The target was a zinc-finger domain-containing protein from Rhizobiaceae, annotated as a transposase of the IS204/IS1001/IS1096/IS1165 type; the chain studied may be only one domain of it. Transposases are enzymes that move segments of DNA.

Target sequence: MPSVEYKGFAHPRVEARIPRLTDAHMLGQYVKITCRLCKITRTYRPLDIIKLVGDVHVLKLQHRFRCEKCMRKDYMEVEFKSVMGSEIVGMQIRELVEIRMVKKPIWRDRKL

The binder was a minibinder of 71 residues, with two helices facing the target.

Starting binder sequence: SIEELEKILARLSKIIERQVDEFEEFQKKHGSASKRSRKIYRRMIRRGSQYYVIYDELAAEIERLKKEENQ

Predicted structure:
């Protein structure tokens, strides 16, 4: 598979300074994703999010998610949050169980 | 023109760089302890994320235009 490596001359060095999902994992952090309109917050393990969107940094991550209730992207907020050991007790997370590939037919009208 | 769009992309890259500088400076000074600090931090992420969307979309459009010129 070919890959595109365009990154702009200043952009790659700037991006290296922005925390990535793997950085959050290495620090024991969690990914908190909030819809500011619906007031819904979900907490995820960084490795689970990587399986969905790859190892992206936090500034590119926010726009990858859509609220389950309002279906909007405009109000999404992302935070890499450290959790103290005692805070983990009873903390609820959303855990990735499975990614399923489903068939979606694509149709074209054609005149004979 | 593509040249004009590339100039806009370069300016946008500099804006993003300044926001990343501000982000790093804030993290070093404040850490993650207070609710106020986390609120400010989230606002910085929102602003930076909006600029990154614009950057990525413009870069993709420039690439599309370059492919059309090579037909």
């Amino acid at each position: 598979m070919p890959s595109v490596e365009y990154k702009g001359f200043a952009h790659p060095r700037v991006e290296a300074r922005i925390p990535r999902l793997t950085d959050a994992h290495m620090l024991g952090q969690y990914v908190k994703i909030t819809c500011r309109l619906c007031k819904i917050t979900r907490t995820y393990r960084p490795l689970d999010i990587i399986k969905l969107v790859g190892d992206v940094h936090v500034l590119k991550l926010q726009h990858r998610f859509r609220c389950e209730k309002c279906m909007r992207k405009d109000y999404m907020e992302v935070e890499f949050k450290s959790v103290m050991g005692s805070e983990i007790v009873g903390m609820q997370i959303r855990e990735l169980v499975e990614i399923r590939m489903v068939k979606k037919p694509i149709w074209r009208d054609r005149k004979l | 023109s593509i040249e004009e769009l590339e100039k806009i992309l370069a300016r946008l890259s500099k804006i993003i760089e300044r926001q990343v500088d501000e982000f790093e400076e804030f993290q070093k000074k404040h850490g993650s302890a207070s609710k106020r600090s986390r609120k400010i931090y989230r606002r910085m992420i929102r602003r930076g994320s909006q600029y990154y969307v614009i950057y990525d979309e413009l870069a993709a459009e420039i690439e599309r235009l370059k492919k059309e010129e090579n037909q």

The site combined a helix bearing Val14 and Arg17, the loop after it with Ile18 and Pro19, a second helix with Val58, Leu59, Gln62 and His63, and a strand carrying Glu77 and Glu79. It therefore offered greasy patches beside both positive and negative charges. On the binder's helix 1, Val20 packed against target Val14, Arg17 and Ile18, while Asp21 and Glu24 paired with Arg17. On helix 2, Arg42 paired with Glu77 and Glu79, Ile45 covered Val58 and Leu59, and Tyr52 lay across Ile18, His57 and Leu59.

Every structure here was modelled, and every verdict on binding was calculated too; nothing was measured in a laboratory. Each variant was compared with the parent, the best design up to that point.

## Ile16 to Leu

The substitution of Ile16 to Leu, on helix 1, lowered computed binding. In the parent, Ile16 only grazed target Val14; Leu16 held no lasting contact, and the binder shifted on the target. Both side chains are nonpolar and equal in size, so the difference in branching may have mattered, but so slight a contact explains little. The parent was kept.

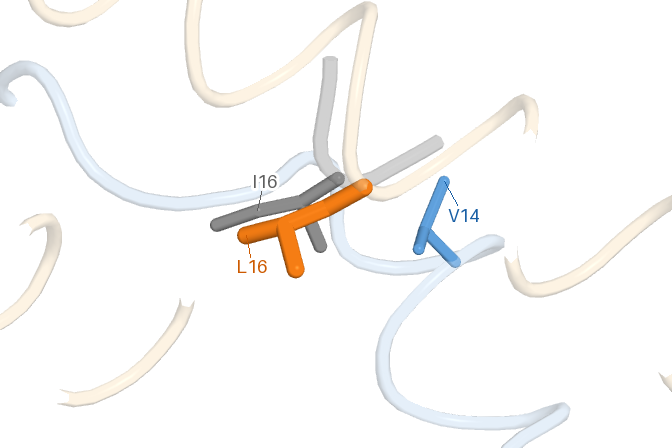
Ile16 to Leu near target Val14, with the old side chain in gray, the new one in orange and the target in blue. The close-ups each come from a single predicted structure, whose polar contacts are dashed; some don't hold up in repeat predictions, and the text doesn't count them.

## Gln27 to Ala

With Gln27 to Ala, near the end of helix 1, the variant was predicted to bind much more weakly. Gln27 had made only light contact with target Pro19, and the model could not place the variant reliably. Ala is smaller and lacks the polar amide, yet losing one light contact does not account for so large a drop. The parent stayed.

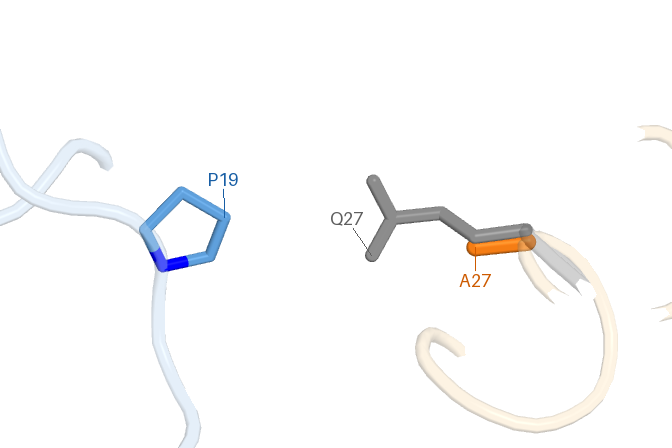
Gln27 to Ala near target Pro19, with the variant laid onto the earlier design's pose.

## Tyr55 to Leu

Tyr55, on helix 2, was replaced by Leu, and computed binding went down sharply. Tyr55 had lightly touched target Gly8 and His11; the variant had no dependable placement. Leu lacks the aromatic ring and hydroxyl, which may have suited this polar edge, though the parent's modest contacts do not explain the size of the loss. The parent was unchanged.

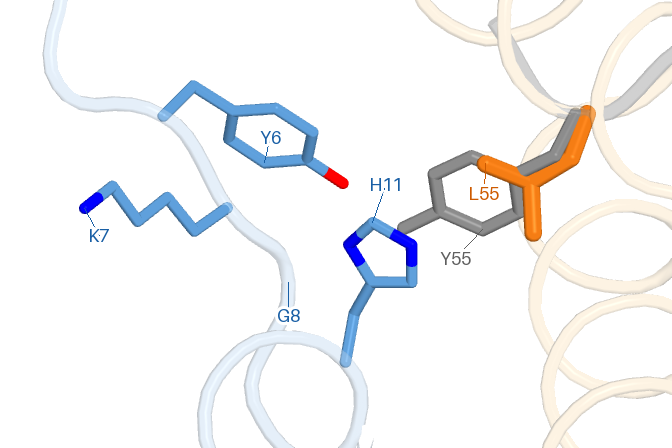
Tyr55 to Leu near target Tyr6, Lys7, Gly8 and His11, with the variant laid onto the earlier design's pose.

## Val53 to Ile

Val53 to Ile, on helix 2, left predicted binding essentially unchanged. Val53 packed against target His63, and so did Ile53. The extra carbon kept the same nonpolar character, a likely reason for the small effect. The variant was not carried forward.

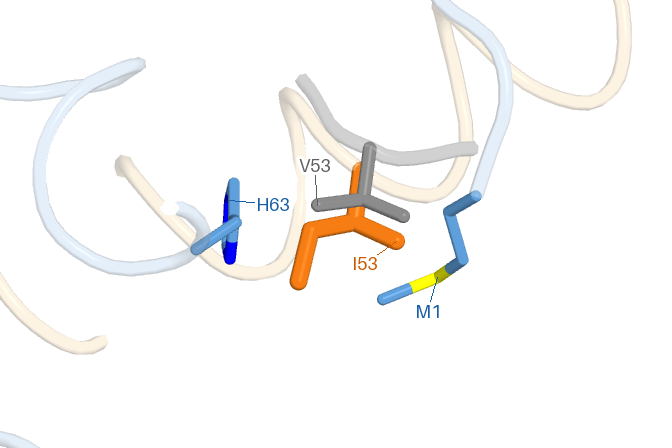
Val53 to Ile near target Met1 and His63.

## Tyr52 to His with Val53 to His

This variant paired Tyr52 to His with Val53 to His, and was predicted to bind far more weakly. Tyr52 had packed across target Glu15, Ile18, His57, Leu59 and Lys60, and Val53 against His63. No trustworthy pose emerged for the pair. His is more polar than either original residue, which probably suited the greasy parts of this surface less well, but the two effects could not be separated. The parent remained.

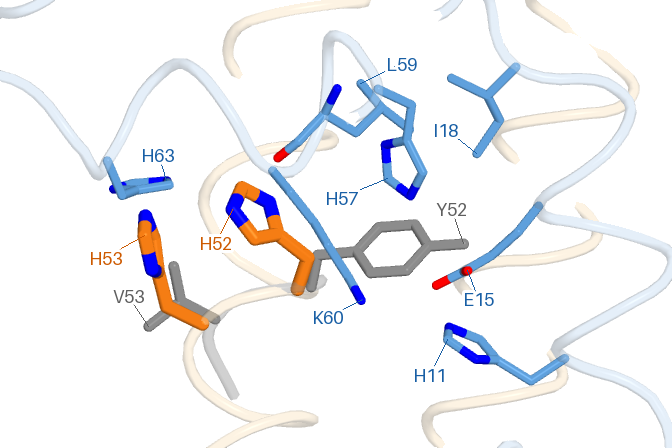
Tyr52 to His and Val53 to His near target His11, Glu15, Ile18, His57, Leu59, Lys60 and His63, with the variant laid onto the earlier design's pose.

## Leu9 to Met with Tyr55 to His

Leu9 to Met, on helix 1, was combined with Tyr55 to His, and computed binding went down. Leu9 had no steady contact with the target, whereas Tyr55 touched Gly8 and His11 lightly. The variant's placement was again uncertain. His is smaller than Tyr and lacks its hydroxyl, which may have weakened this edge, but the contacts could not say which substitution did the harm. The parent stayed.

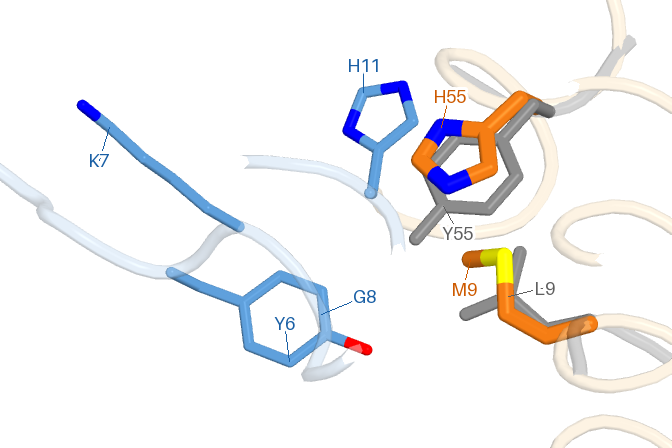
Tyr55 to His, from the variant that also carried Leu9 to Met, near target Tyr6, Lys7, Gly8 and His11, laid onto the earlier design's pose.

## Glu63 to His

Glu63 to His, late in helix 2, improved predicted binding, and the variant became the new parent. Glu63 had merely brushed target Tyr6; His63 packed against Phe9. An aromatic ring probably suited Phe9 better than a negatively charged chain did. Elsewhere, Ser13 gained hydrogen bonds to His11 and Ile16 packed on that residue, while Glu17 lost its packing on Val14 and Tyr52 its packing on Glu15 and Ile18.

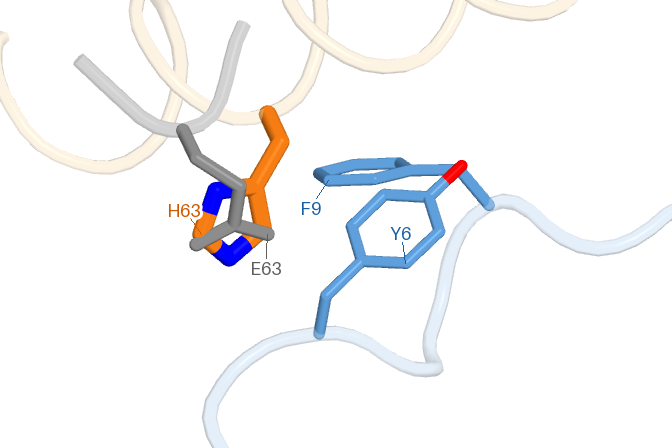
Glu63 to His near target Tyr6 and Phe9.

## Glu24 to Asp with Tyr52 to Phe

Glu24 to Asp and Tyr52 to Phe were made together, and the variant was predicted to bind much more weakly. In the parent, Glu24 packed on and paired with target Arg17, while Tyr52 packed on Val14, His57 and Lys60. The variant gave no reliable pose. Asp keeps the negative charge on a shorter chain, so it may have reached Arg17 less well; the share due to Phe52 was unknown. The parent, with His63, was retained.

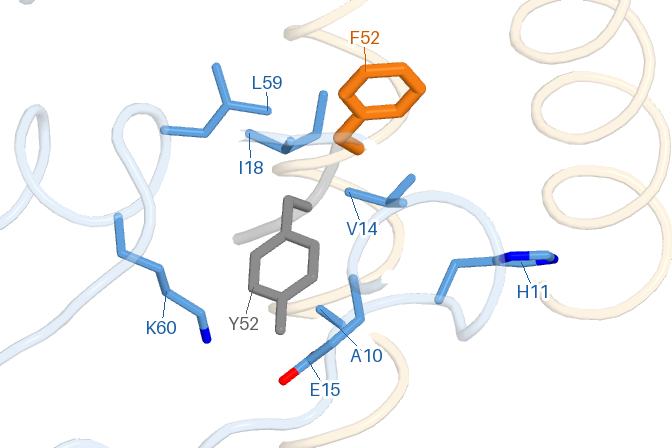
Tyr52 to Phe, from the variant that also carried Glu24 to Asp, near target Ala10, His11, Val14, Glu15, Ile18, Leu59 and Lys60.

## Asp56 to Gln

Asp56 to Gln, on helix 2, raised computed binding, so Gln56 joined His63 in the parent. Asp56 had lightly touched target Phe9; Gln56 lightly touched Phe9, Ala10 and Lys60. The longer, uncharged chain probably sat more comfortably beside the nonpolar pair. Tyr52 also came to pack on His11.

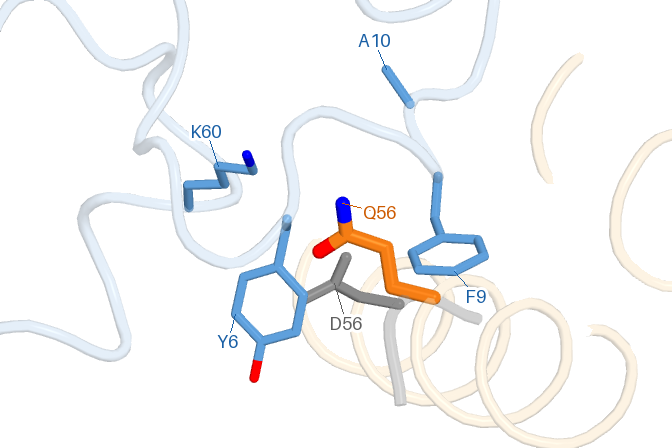
Asp56 to Gln near target Tyr6, Phe9, Ala10 and Lys60.

## Tyr52 to Phe with Gln56 to Glu

Tyr52 to Phe accompanied Gln56 to Glu, and predicted binding was reduced. Tyr52's side chain had hydrogen-bonded to the backbone of target His11; Phe52 lost that bond but still packed on His57, Leu59 and Lys60. Glu56 packed on Ala10 and came close to Glu15, where like charges may have repelled. Glu17 also lost its salt bridge with Arg13, while Ile45 gained packing on Glu79. Neither substitution could be blamed alone, and the parent stayed.

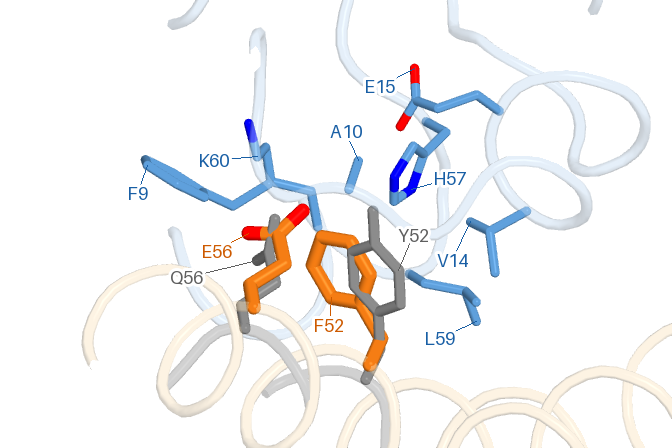
Tyr52 to Phe and Gln56 to Glu near target Phe9, Ala10, Val14, Glu15, His57, Leu59 and Lys60.

## Arg38 to Lys with Ile45 to Thr

Arg38 to Lys and Ile45 to Thr, both on helix 2, sent computed binding down steeply. Arg38 had packed on target Lys81 despite their like charges, and Ile45 on Val58 and Leu59. Neither replacement kept a steady contact. The pose moved, and Val20 lost its packing on Val14, Arg17 and Ile18; new contacts from Phe23, Glu24 and Gln27 did not compensate. Thr is more polar than Ile, a plausible weakness against Val58 and Leu59, but the pair left the blame undivided. The parent was kept.

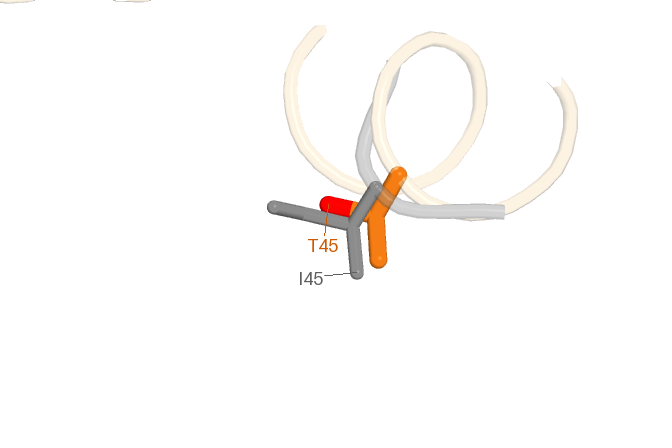
Ile45 to Thr, from the variant that also carried Arg38 to Lys, with the old binder laid onto the new pose and no target residue close enough to be drawn.

## Arg46 to Ser with Ala59 to Trp

Arg46 to Ser was joined with Ala59 to Trp, and the variant was predicted to bind far more weakly. Arg46 had formed a salt bridge with target Glu77 while packing on Arg36, and Ala59 had packed on Phe9. The variant could not be placed with confidence. Uncharged Ser cannot pair with Glu77, which may have contributed, though Trp59 was an equally possible cause. The parent remained.

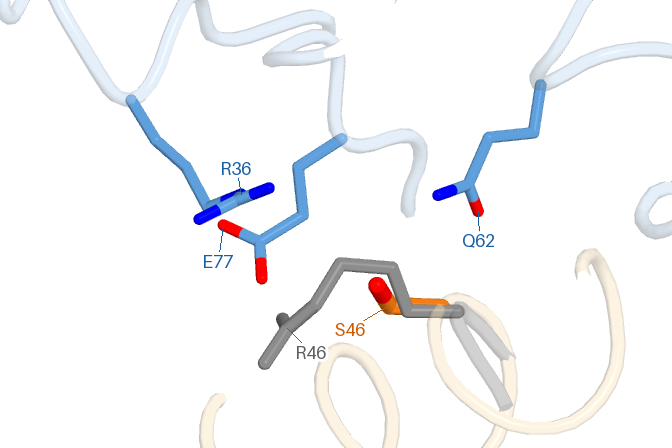
Arg46 to Ser, from the variant that also carried Ala59 to Trp, near target Arg36, Gln62 and Glu77, laid onto the earlier design's pose.

## Ile45 to Thr

Made alone, Ile45 to Thr lowered computed binding, though less severely than when paired with Lys38. Thr45 lost the packing on target Val58 and Leu59, consistent with a nonpolar surface favoring a nonpolar partner. Contacts from Asp21 to Arg17, Arg42 to Glu79 and Tyr52 to His11 were also lost. The parent stayed.

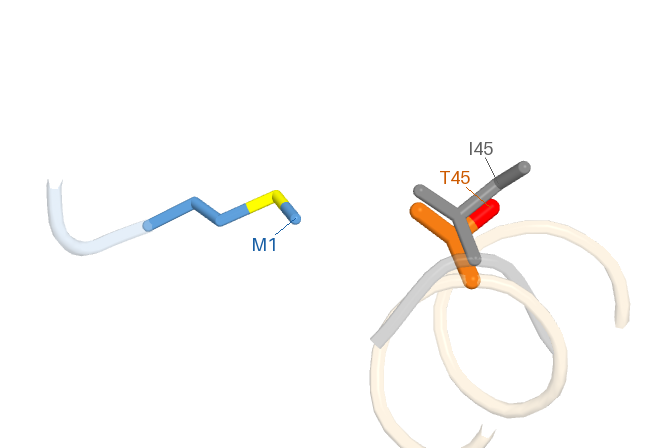
Ile45 to Thr near target Met1, with the old binder laid onto the new pose.

## Arg38 to Trp

Arg38 to Trp caused a large fall in predicted binding. Arg38 had packed on target Lys81; Trp38 found no steady partner, and the binder shifted. Val20 lost its packing on Val14 and Arg17, and Ser13 its backbone hydrogen bond to His11. Trp is bulky and uncharged, probably a poor match for this charged part of the strand. The parent was retained.

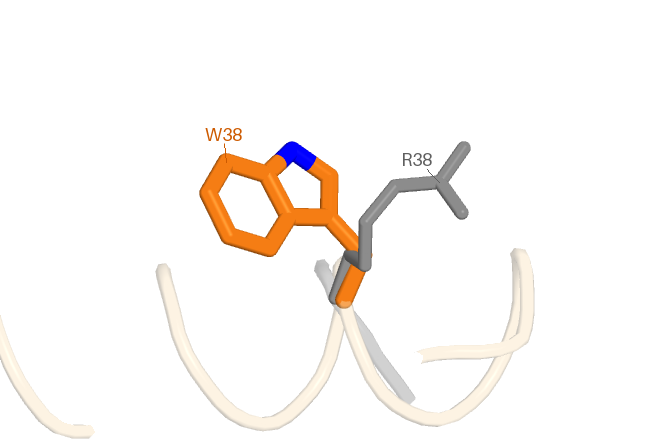
Arg38 to Trp, with the old binder laid onto the new pose and no target residue close enough to be drawn.

## Arg38 to Ile with Tyr52 to Ser

Arg38 to Ile and Tyr52 to Ser together were predicted to bind much more weakly. Arg38 had packed on target Lys81, and Tyr52 on His11, Val14, His57 and Lys60. No dependable pose resulted. Ser is probably too small to replace Tyr's packing, while Ile gives up Arg's charge; their separate effects were not resolved. The parent was unchanged.

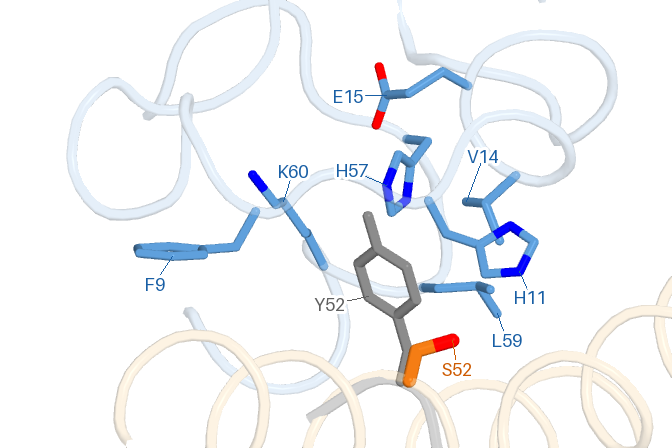
Tyr52 to Ser, from the variant that also carried Arg38 to Ile, near target Phe9, His11, Val14, Glu15, His57, Leu59 and Lys60, laid onto the earlier design's pose.

## Tyr52 to Leu with Val53 to Met

With Tyr52 to Leu and Val53 to Met, the variant was predicted to bind more tightly, and both substitutions entered the parent. Leu52 gave up Tyr's hydrogen bond to the backbone of target His11 but packed on Val14 and Leu59, a match of nonpolar surfaces that may have helped. Met53 still packed on His63, and Ile45 gained contact with Glu79. The gain belonged to the pair.

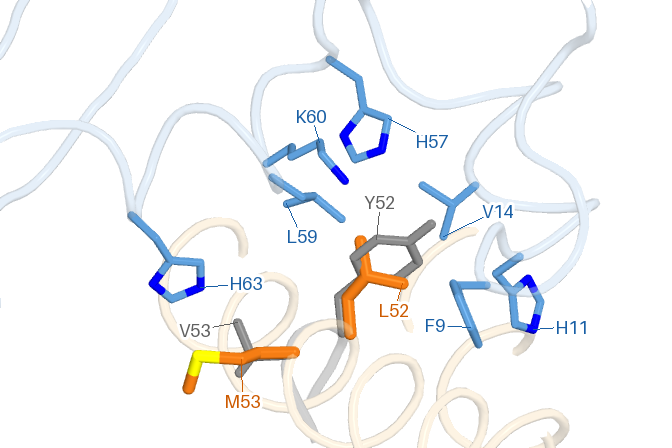
Tyr52 to Leu and Val53 to Met near target Phe9, His11, Val14, His57, Leu59, Lys60 and His63.

## Ile16 to Leu with Gln56 to Glu

Ile16 to Leu was combined with Gln56 to Glu, and computed binding stayed about level. Leu16 packed on target His11 just as Ile16 had. Gln56's side chain had hydrogen-bonded to the backbone of Phe9; Glu56 instead formed a salt bridge with Lys60, an exchange that may have roughly balanced. Arg46 lost packing on Glu77, and Ser49 on His63. The parent was kept.

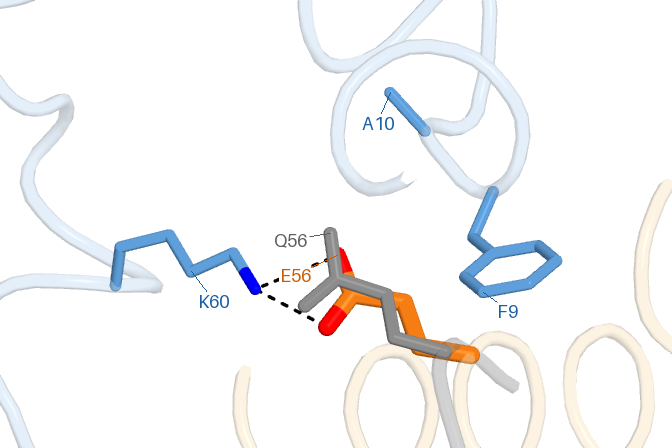
Gln56 to Glu, from the variant that also carried Ile16 to Leu, near target Phe9, Ala10 and Lys60.

## Arg38 to Glu with Gly48 to Met

Arg38 to Glu and Gly48 to Met left predicted binding nearly unchanged. Arg38 had paired with target Glu79; Glu38 paired with Lys81 instead, though it sat near Glu79's like charge. Met48 packed on Ile18 and Leu59, where Gly48 had barely reached. Val20, Phe23 and Arg46 each lost a contact. The new salt bridge and packing may have offset the losses, but the pair did not separate them. The parent stayed.

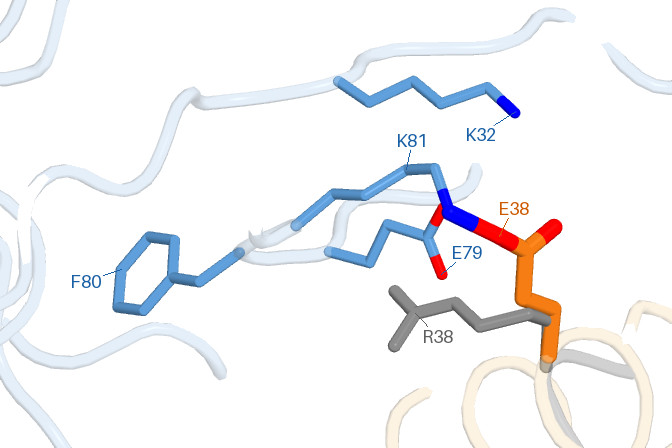
Arg38 to Glu, from the variant that also carried Gly48 to Met, near target Lys32, Glu79, Phe80 and Lys81.

## The final design

The best design carried Tyr52 to Leu, Val53 to Met, Asp56 to Gln and Glu63 to His. It was predicted to bind far more tightly than the starting design, with a confidently modelled interface.

Final binder sequence: SIEELEKILARLSKIIERQVDEFEEFQKKHGSASKRSRKIYRRMIRRGSQYLMIYQELAAEIHRLKKEENQ

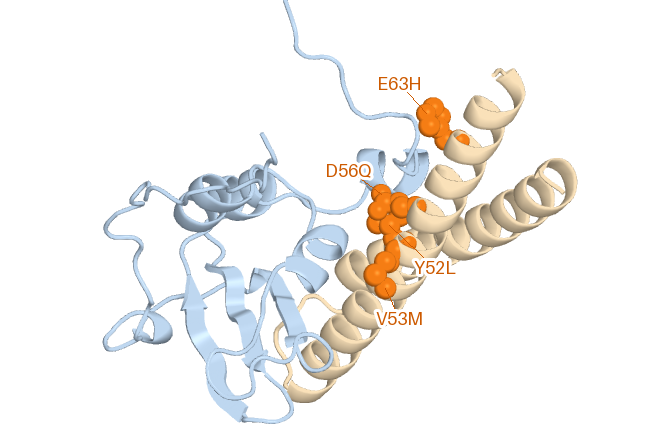
The whole final complex, with the target in pale blue, the binder in pale orange and the side chains that differ from the start as orange spheres.

## What this target wants from a binder

The predictions favored a binder that matched each patch in kind. Against target Val14, Val58 and Leu59, they favored nonpolar side chains: Ile45 was better than Thr, and Leu52 was accepted in the company of Met53. Phe52 appeared only in weaker pairs, so greasiness alone did not guarantee success there. Position 53 tolerated Val or Ile against His63.

Near Phe9, His63 was favored over Glu. Gln56 improved on Asp, while Glu56 gave mixed results, always alongside another substitution. Tyr55 was best left alone, since Leu was much weaker and His was weaker in a pair.

Charged positions needed partners of opposite sign. In the final model, Glu17, Asp21 and Glu24 faced Arg13 and Arg17, while Arg42 and Arg46 faced Glu77 and Glu79. At position 38, between Glu79 and Lys81, Arg served well and Glu held level alongside Met48; Trp was clearly unfavorable, and Lys and Ile fared badly only in combinations.

The predictions advised against polar replacements in the greasy center and uncharged ones at position 38. They also advised against trimming Gln27, though its contacts never showed why.